Researcher: How does a nanobody grip a surface where greasy side chains lie among glutamates, partly on a helix and partly along a strand? The target is an Lrp/AsnC family transcriptional regulator from Roseobacteraceae, possibly just one domain of it.

Target: MTCVFVQIRCKPGTTYRVAEAIVLRELHSELYSTSGEWDLLCKLYIPEGADVGKYINDNLLDITGIERTLTTPTFKAF

Starting nanobody, numbered sequentially: QVQLVESGGGLVQAGDSLRLACAASGITEGILFDGWFRQAPGKEREYIARIGVYSGRTYYADSVKGRYTISRDNAKNTAYLQMNSLKPEDTANYYCAALSLHGGHHFKGNYNYWGQGTQVTVSS

This is the structural model for those sequences.
Amino acid sequence: MTCVFVQIRCKPGTTYRVAEAIVLRELHSELYSTSGEWDLLCKLYIPEGADVGKYINDNLLDITGIERTLTTPTFKAF
Amino acid sequence: QVQLVESGGGLVQAGDSLRLACAASGITEGILFDGWFRQAPGKEREYIARIGVYSGRTYYADSVKGRYTISRDNAKNTAYLQMNSLKPEDTANYYCAALSLHGGHHFKGNYNYWGQGTQVTVSS
């Protein structure tokens, strides 16, 4: 399993609706409300062997209210 | 930041109905889900139902599907659990819970605010 962080910018007024959709899809292991440029931070695990970009695109990006995302994959270094 | 108070528990006969309420106060705008759980003596806590605050979508455990209905009055920030055709095995302490982003991060499967519980006892 690959640990990935996705920062999510939402259309004004949609942040909690987007958060609810993420939780309903059971995509996350952790989900945070954040301030500044991004509205949500989502931690999730990608199945071993899956393409990270395709997995996020297929499972996350059709949620109404998302304007843009930034995906940060992690690698086990410690 | 969120306080939850359950009400409506009591002693009833098999086949009866009860309606539980869970009133939320405090910073409620970040609540995404209200959930109901129960715990019978000597058993682990069991998830029974949830409702999405923004979608209105409802989910039920198989043990209560068809007999229980969850609803929410968003203006009052109150979730309801209508329990019909009650059986002695439904005897338990019933807890409401809320998943809110205002209580910090959310781990999958974790609710961050809990009520005190209300006892439901079903006699045969």

Modeller: It has to cover the nonpolar patches while accommodating the charges. Every structure and outcome here is computed, with no binding measured. Initially, CDR1 and CDR2 meet the target's helix from Tyr16 to Leu24, while CDR3 reaches its loop and strand from Glu26 to Tyr32. Each round is compared with the template, the best design so far.

Researcher: What does S55D do in CDR2?

Modeller: Predicted stability is essentially unchanged, so the template stays. Ser55 hydrogen-bonds to the target's Glu20, whereas aspartate puts a like charge beside it. New hydrogen bonds from the binder's His105 to the target's Glu30 and Tyr32 may compensate.

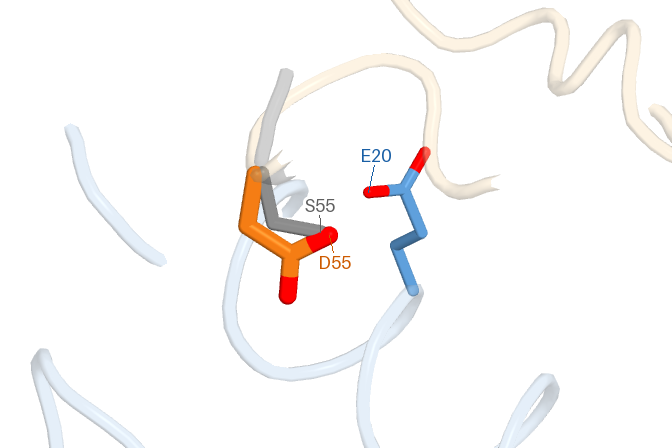
S55D beside Glu20, with the old side chain gray, the new one orange and target residues blue. The close-ups each come from a single predicted structure, whose polar contacts are dashed; the text follows the consensus of the predictions, so the two can differ.

Researcher: What about L32R in CDR1 with G52A in CDR2?

Modeller: The pair is predicted to destabilize the complex. Leu32 rests against the target's Tyr16, Ala19 and Glu20, and Gly52 grazes Glu20. The variant has no reliable pose, so a charge on that patch and crowding at 52 are only possible explanations.

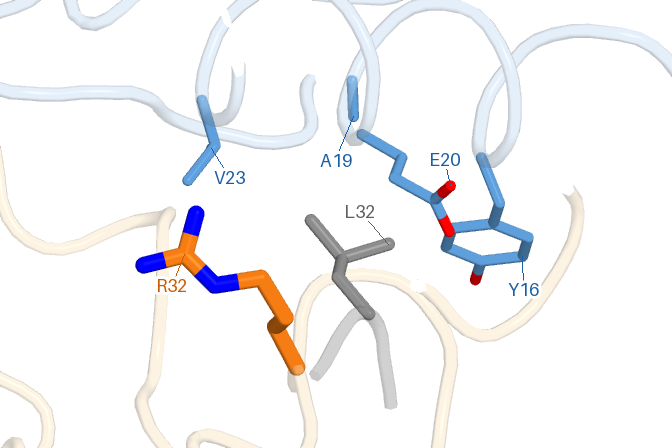
L32R with the target's Tyr16, Ala19, Glu20 and Val23.

Researcher: And L32H alone?

Modeller: This too is predicted to destabilize the complex, and its placement is uncertain. A flat, polar ring probably fits the target's Tyr16 and Ala19 less well than leucine does.

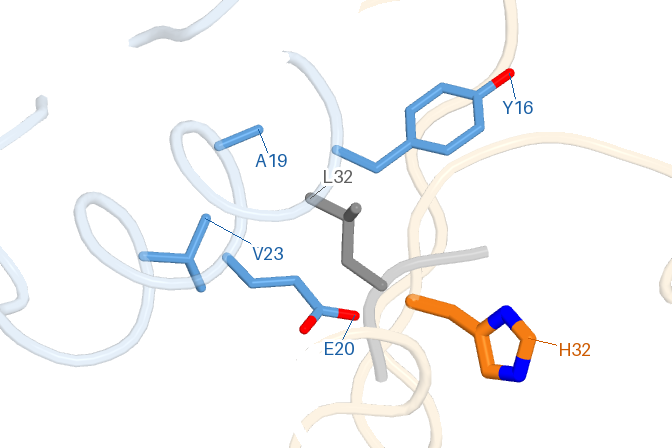
L32H with the target's Tyr16, Ala19, Glu20 and Val23.

Researcher: How does L32N fare with F107Y in CDR3?

Modeller: Destabilization is predicted, without a trustworthy pose. Asparagine is near leucine's size but polar, and tyrosine adds a hydroxyl to a ring that lay against the target's Glu30. Either could be responsible.

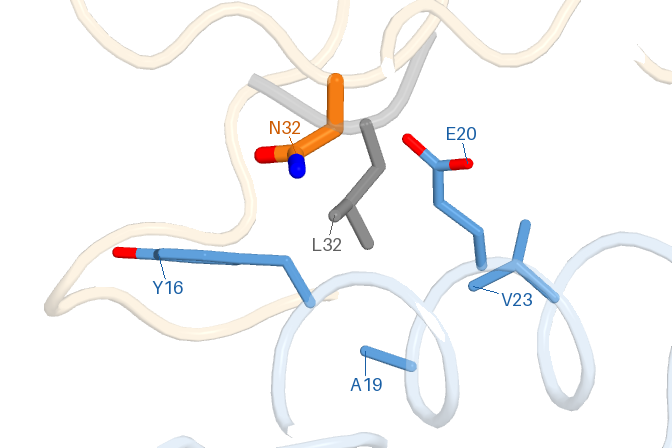
L32N with the target's Tyr16, Ala19, Glu20 and Val23.

Researcher: What happens with L32Y?

Modeller: It is predicted to destabilize the complex. No convincing pose emerges, but as a lone mutation it suggests that a large aromatic cannot stand in for leucine against the target's helix.

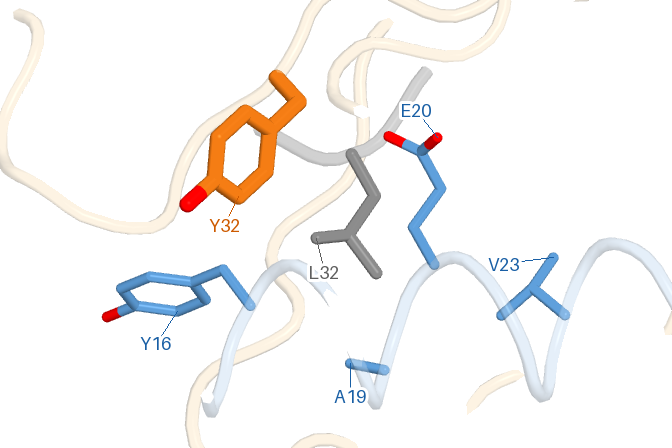
L32Y with the target's Tyr16, Ala19, Glu20 and Val23.

Researcher: What of Y59F, L101D and F107Y together?

Modeller: The prediction is a less stable complex, with no settled pose. The binder's Tyr59 touched the target's Leu24, Leu101 its Tyr16 and Leu31, and Phe107 its Glu30. Burying aspartate among nonpolar neighbours seems the likeliest cost, though this round cannot isolate it.

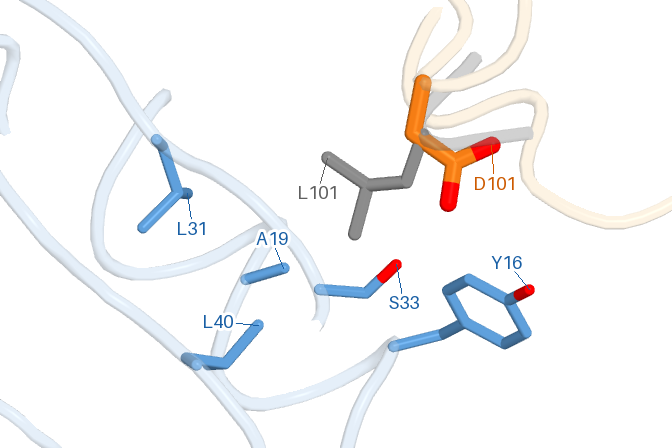
L101D with the target's Tyr16, Ala19, Leu31, Ser33 and Leu40.

Researcher: And G30N in CDR1 with Y54M in CDR2?

Modeller: They are predicted to destabilize the complex. Gly30 brushes the target's Tyr16, while Tyr54 lies across Tyr16, Arg17 and Glu20, with a backbone hydrogen bond to the last. Losing glycine's flexibility might matter, but without a dependable pose the cause stays open.

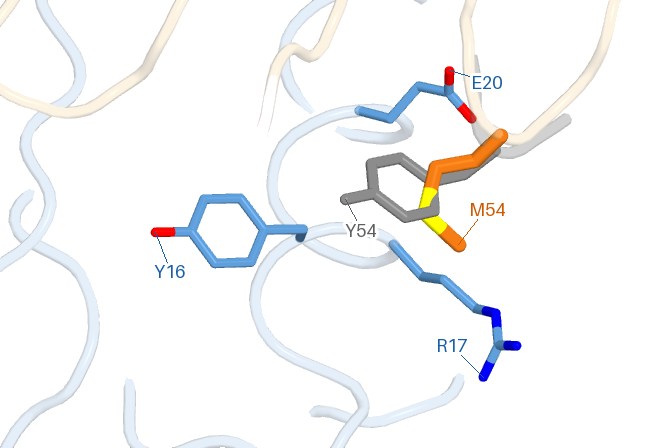
Y54M with the target's Tyr16, Arg17 and Glu20.

Researcher: What comes of L32G and G52S?

Modeller: Predicted stability falls, and the binder's position is unresolved. Glycine removes the side chain that covered the target's Tyr16 and Ala19, while serine adds bulk near Glu20. Both could contribute.

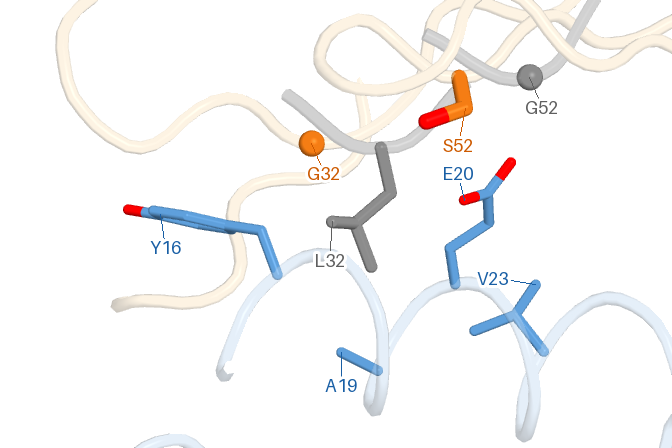
L32G and G52S with the target's Tyr16, Ala19, Glu20 and Val23.

Researcher: How about F33I in CDR1 and G104P in CDR3?

Modeller: These are predicted to stabilize the complex greatly, and make the new template. Ile33 keeps phenylalanine's contacts with the target's Val23 and Leu24 but leaves Glu20, plausibly a cleaner nonpolar match. Pro104 makes no lasting contact, though it may stiffen the loop. The binder's Leu101 now reaches the target's Leu40, and His106 packs against Leu31 and Tyr32 as His105 leaves Tyr32. The mutations share the credit.

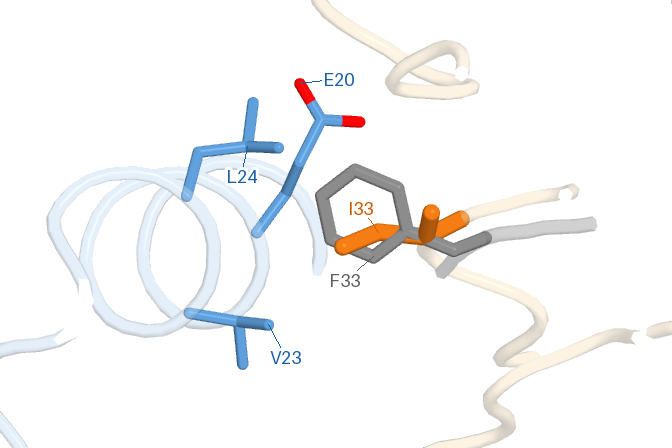
F33I with the target's Glu20, Val23 and Leu24.

Researcher: What do L32M, S55D and L99F do?

Modeller: A large destabilization is predicted, with no credible pose. Methionine loses Leu32's branched shape, aspartate replaces a hydrogen-bond donor to the target's Glu20, and phenylalanine may crowd its Val23, which the binder's Leu99 contacted. Their effects cannot be separated.

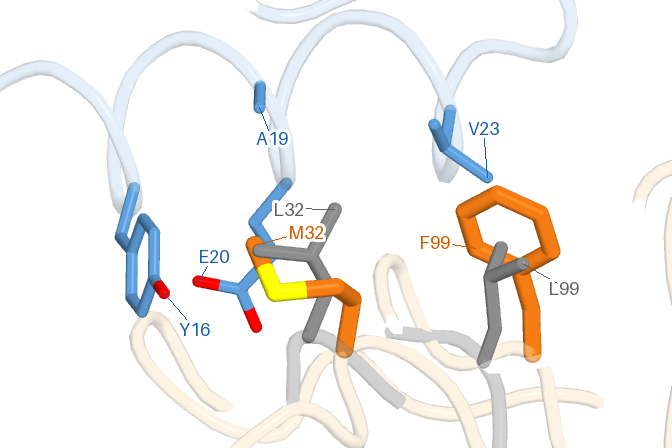
L32M and L99F with the target's Tyr16, Ala19, Glu20 and Val23.

Researcher: And G103R, H105I and N110L, all in CDR3?

Modeller: The trio is predicted to stabilize the complex and is carried forward. None of these positions held a steady contact in the template. Now Ile105 packs against the target's Val23 and Leu31 and takes over from His106 the backbone pairing with Leu31. Branched isoleucine suits both a strand and nonpolar neighbours, so it may drive the gain, although it is not tested alone. Arg103 and Leu110 remain without stable contacts.

Nearby, the binder's Pro104 meets the target's Tyr32, His106 meets Glu30, and Phe107 pairs its backbone with Ser29, while His102 lets go of Tyr16.

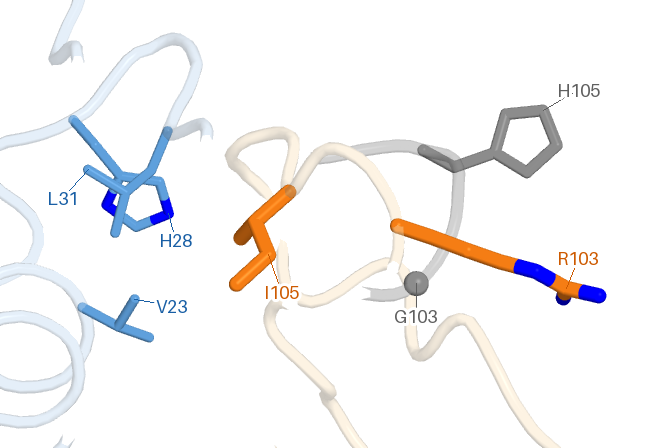
H105I and G103R with the target's Val23, His28 and Leu31.

Researcher: What does F107L do alone?

Modeller: Leucine is predicted to stabilize the complex, and joins the template. Phe107 by now packed against the target's Glu26. Leu107 keeps that contact and the backbone bond to Ser29, and adds packing against His28 and Ser29. The smaller side chain probably nestles into this loop more easily.

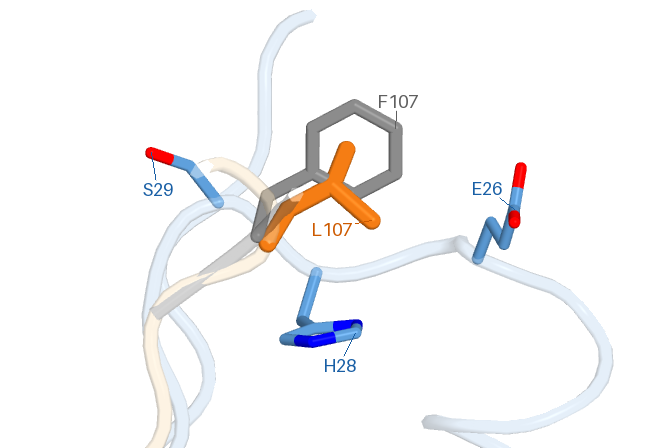
F107L with the target's Glu26, His28 and Ser29.

Researcher: What about G30S, Y54R and L107F?

Modeller: They are predicted to destabilize the complex severely, leaving no reliable pose. Restoring Phe107 reverses the last gain, Arg54 could repel the target's Arg17, and Ser30 replaces a glycine beside its Tyr16. These remain conjectures.

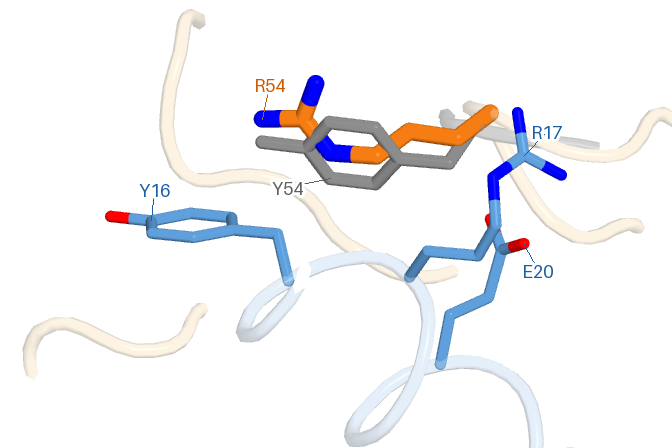
Y54R with the target's Tyr16, Arg17 and Glu20.

Researcher: And D34Y, Y54G and L99V?

Modeller: This set is predicted to stabilize the complex and becomes the template. Gly54 gives up the ring's packing on the target's Tyr16, Arg17 and Glu20 but keeps the backbone bond to Glu20. Position 34 has no steady contact either way, and Val99, like leucine, only skims the target's Val23. The binder's Leu110 now packs there, but the contacts do not clearly explain the gain.

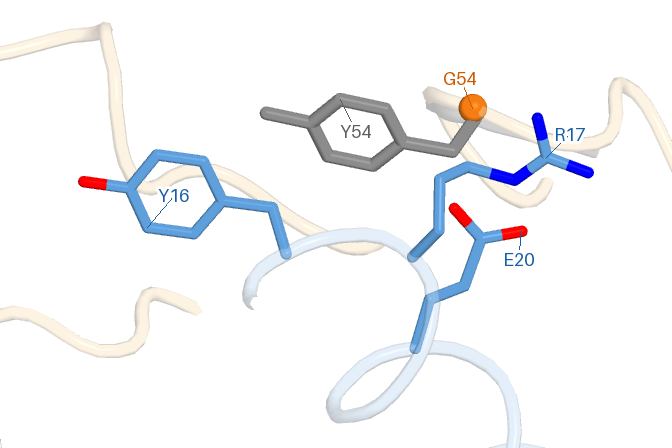
Y54G with the target's Tyr16, Arg17 and Glu20.

Researcher: What follows from the reversions G54Y and P104G?

Modeller: Predicted stability hardly moves, and the template is retained. Tyr54 recovers its packing and adds a backbone bond to the target's Arg17, while Gly104 loses proline's firm contact with Tyr32. The binder's Leu101 picks up Tyr32, and Tyr59 leaves Leu24. Gains and losses may cancel.

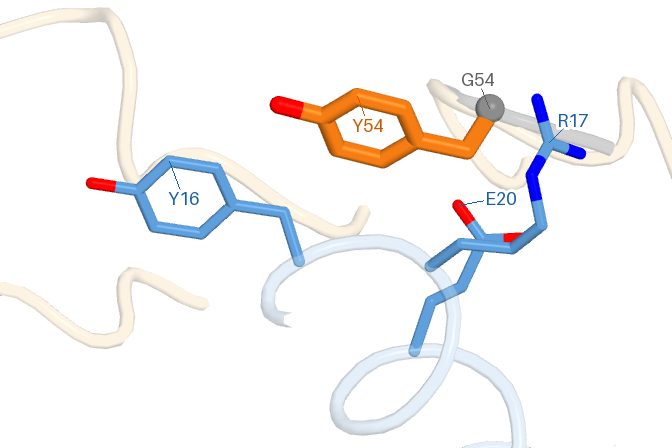
G54Y with the target's Tyr16, Arg17 and Glu20.

Researcher: How do G52S, V53M and S55M fare in CDR2?

Modeller: The complex is predicted to be strongly destabilized, and the pose is uncertain. Gly52 and Val53 lightly touched the target's Glu20, and Ser55 bonded to it through both backbone and side chain. Three larger residues may distort this turn, and methionine lacks serine's hydroxyl.

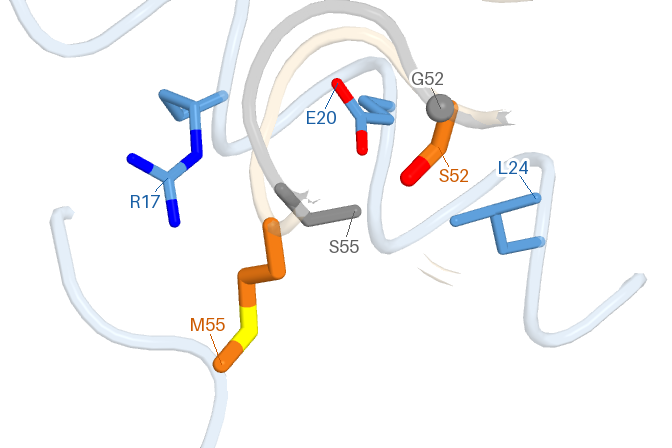
S55M and G52S with the target's Arg17, Glu20 and Leu24.

Researcher: And R57D in CDR2 with G109D in CDR3?

Modeller: Together they are predicted to stabilize the complex, and both are kept. Neither original residue had a steady contact. Asp57 just grazes the target's Leu24, Asp109 holds no lasting contact, and the binder's Tyr59 loses Leu24, so the contacts leave this improvement unexplained.

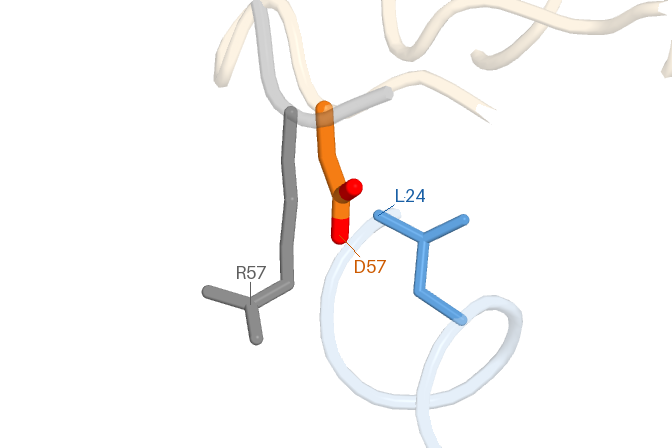
R57D with the target's Leu24.

Researcher: Which design is best overall?

Modeller: That last template, which has a confidently modelled interface and is predicted to form a far more stable complex than the start. It carries F33I, D34Y, Y54G, R57D, L99V, G103R, G104P, H105I, F107L, G109D and N110L.

Final sequence: QVQLVESGGGLVQAGDSLRLACAASGITEGILIYGWFRQAPGKEREYIARIGVGSGDTYYADSVKGRYTISRDNAKNTAYLQMNSLKPEDTANYYCAAVSLHRPIHLKDLYNYWGQGTQVTVSS

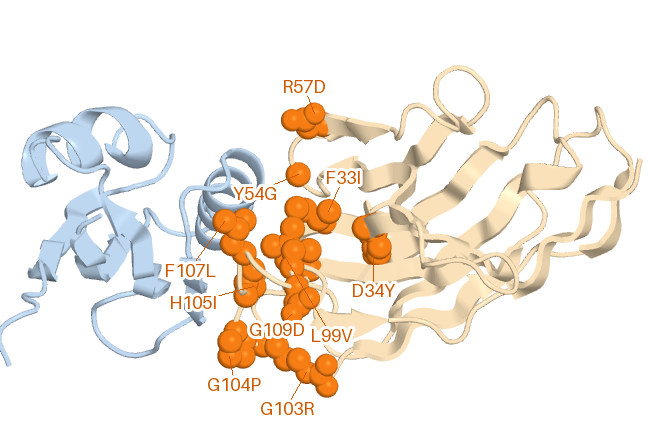
The final complex, with the target pale blue, the binder pale orange and side chains that differ from the start as orange spheres.

Researcher: So what does this target want from a binder?

Modeller: The predictions favor branched, nonpolar side chains across its helix and strand. The binder's Leu32 covers the target's Tyr16 and Ala19, Ile33 covers Val23 and Leu24, Leu101 reaches Tyr16, Leu31 and Leu40, and Ile105 bridges Val23 and Leu31. Leucine is preferred to phenylalanine at binder position 107, against the target's loop from Glu26 to Ser29.

They also favor keeping the hydrogen bonds: the binder's backbone at 105 and 107 to the target's Leu31 and Ser29, and its backbone at 54, along with Ser55, to Glu20. Position 54 can be glycine or tyrosine.

Above all, they argue against replacing Leu32, since every variant that does so fares worse. Charge at binder position 101 and added bulk at 30 or 52 also look unfavorable, though that evidence comes only from combined mutations.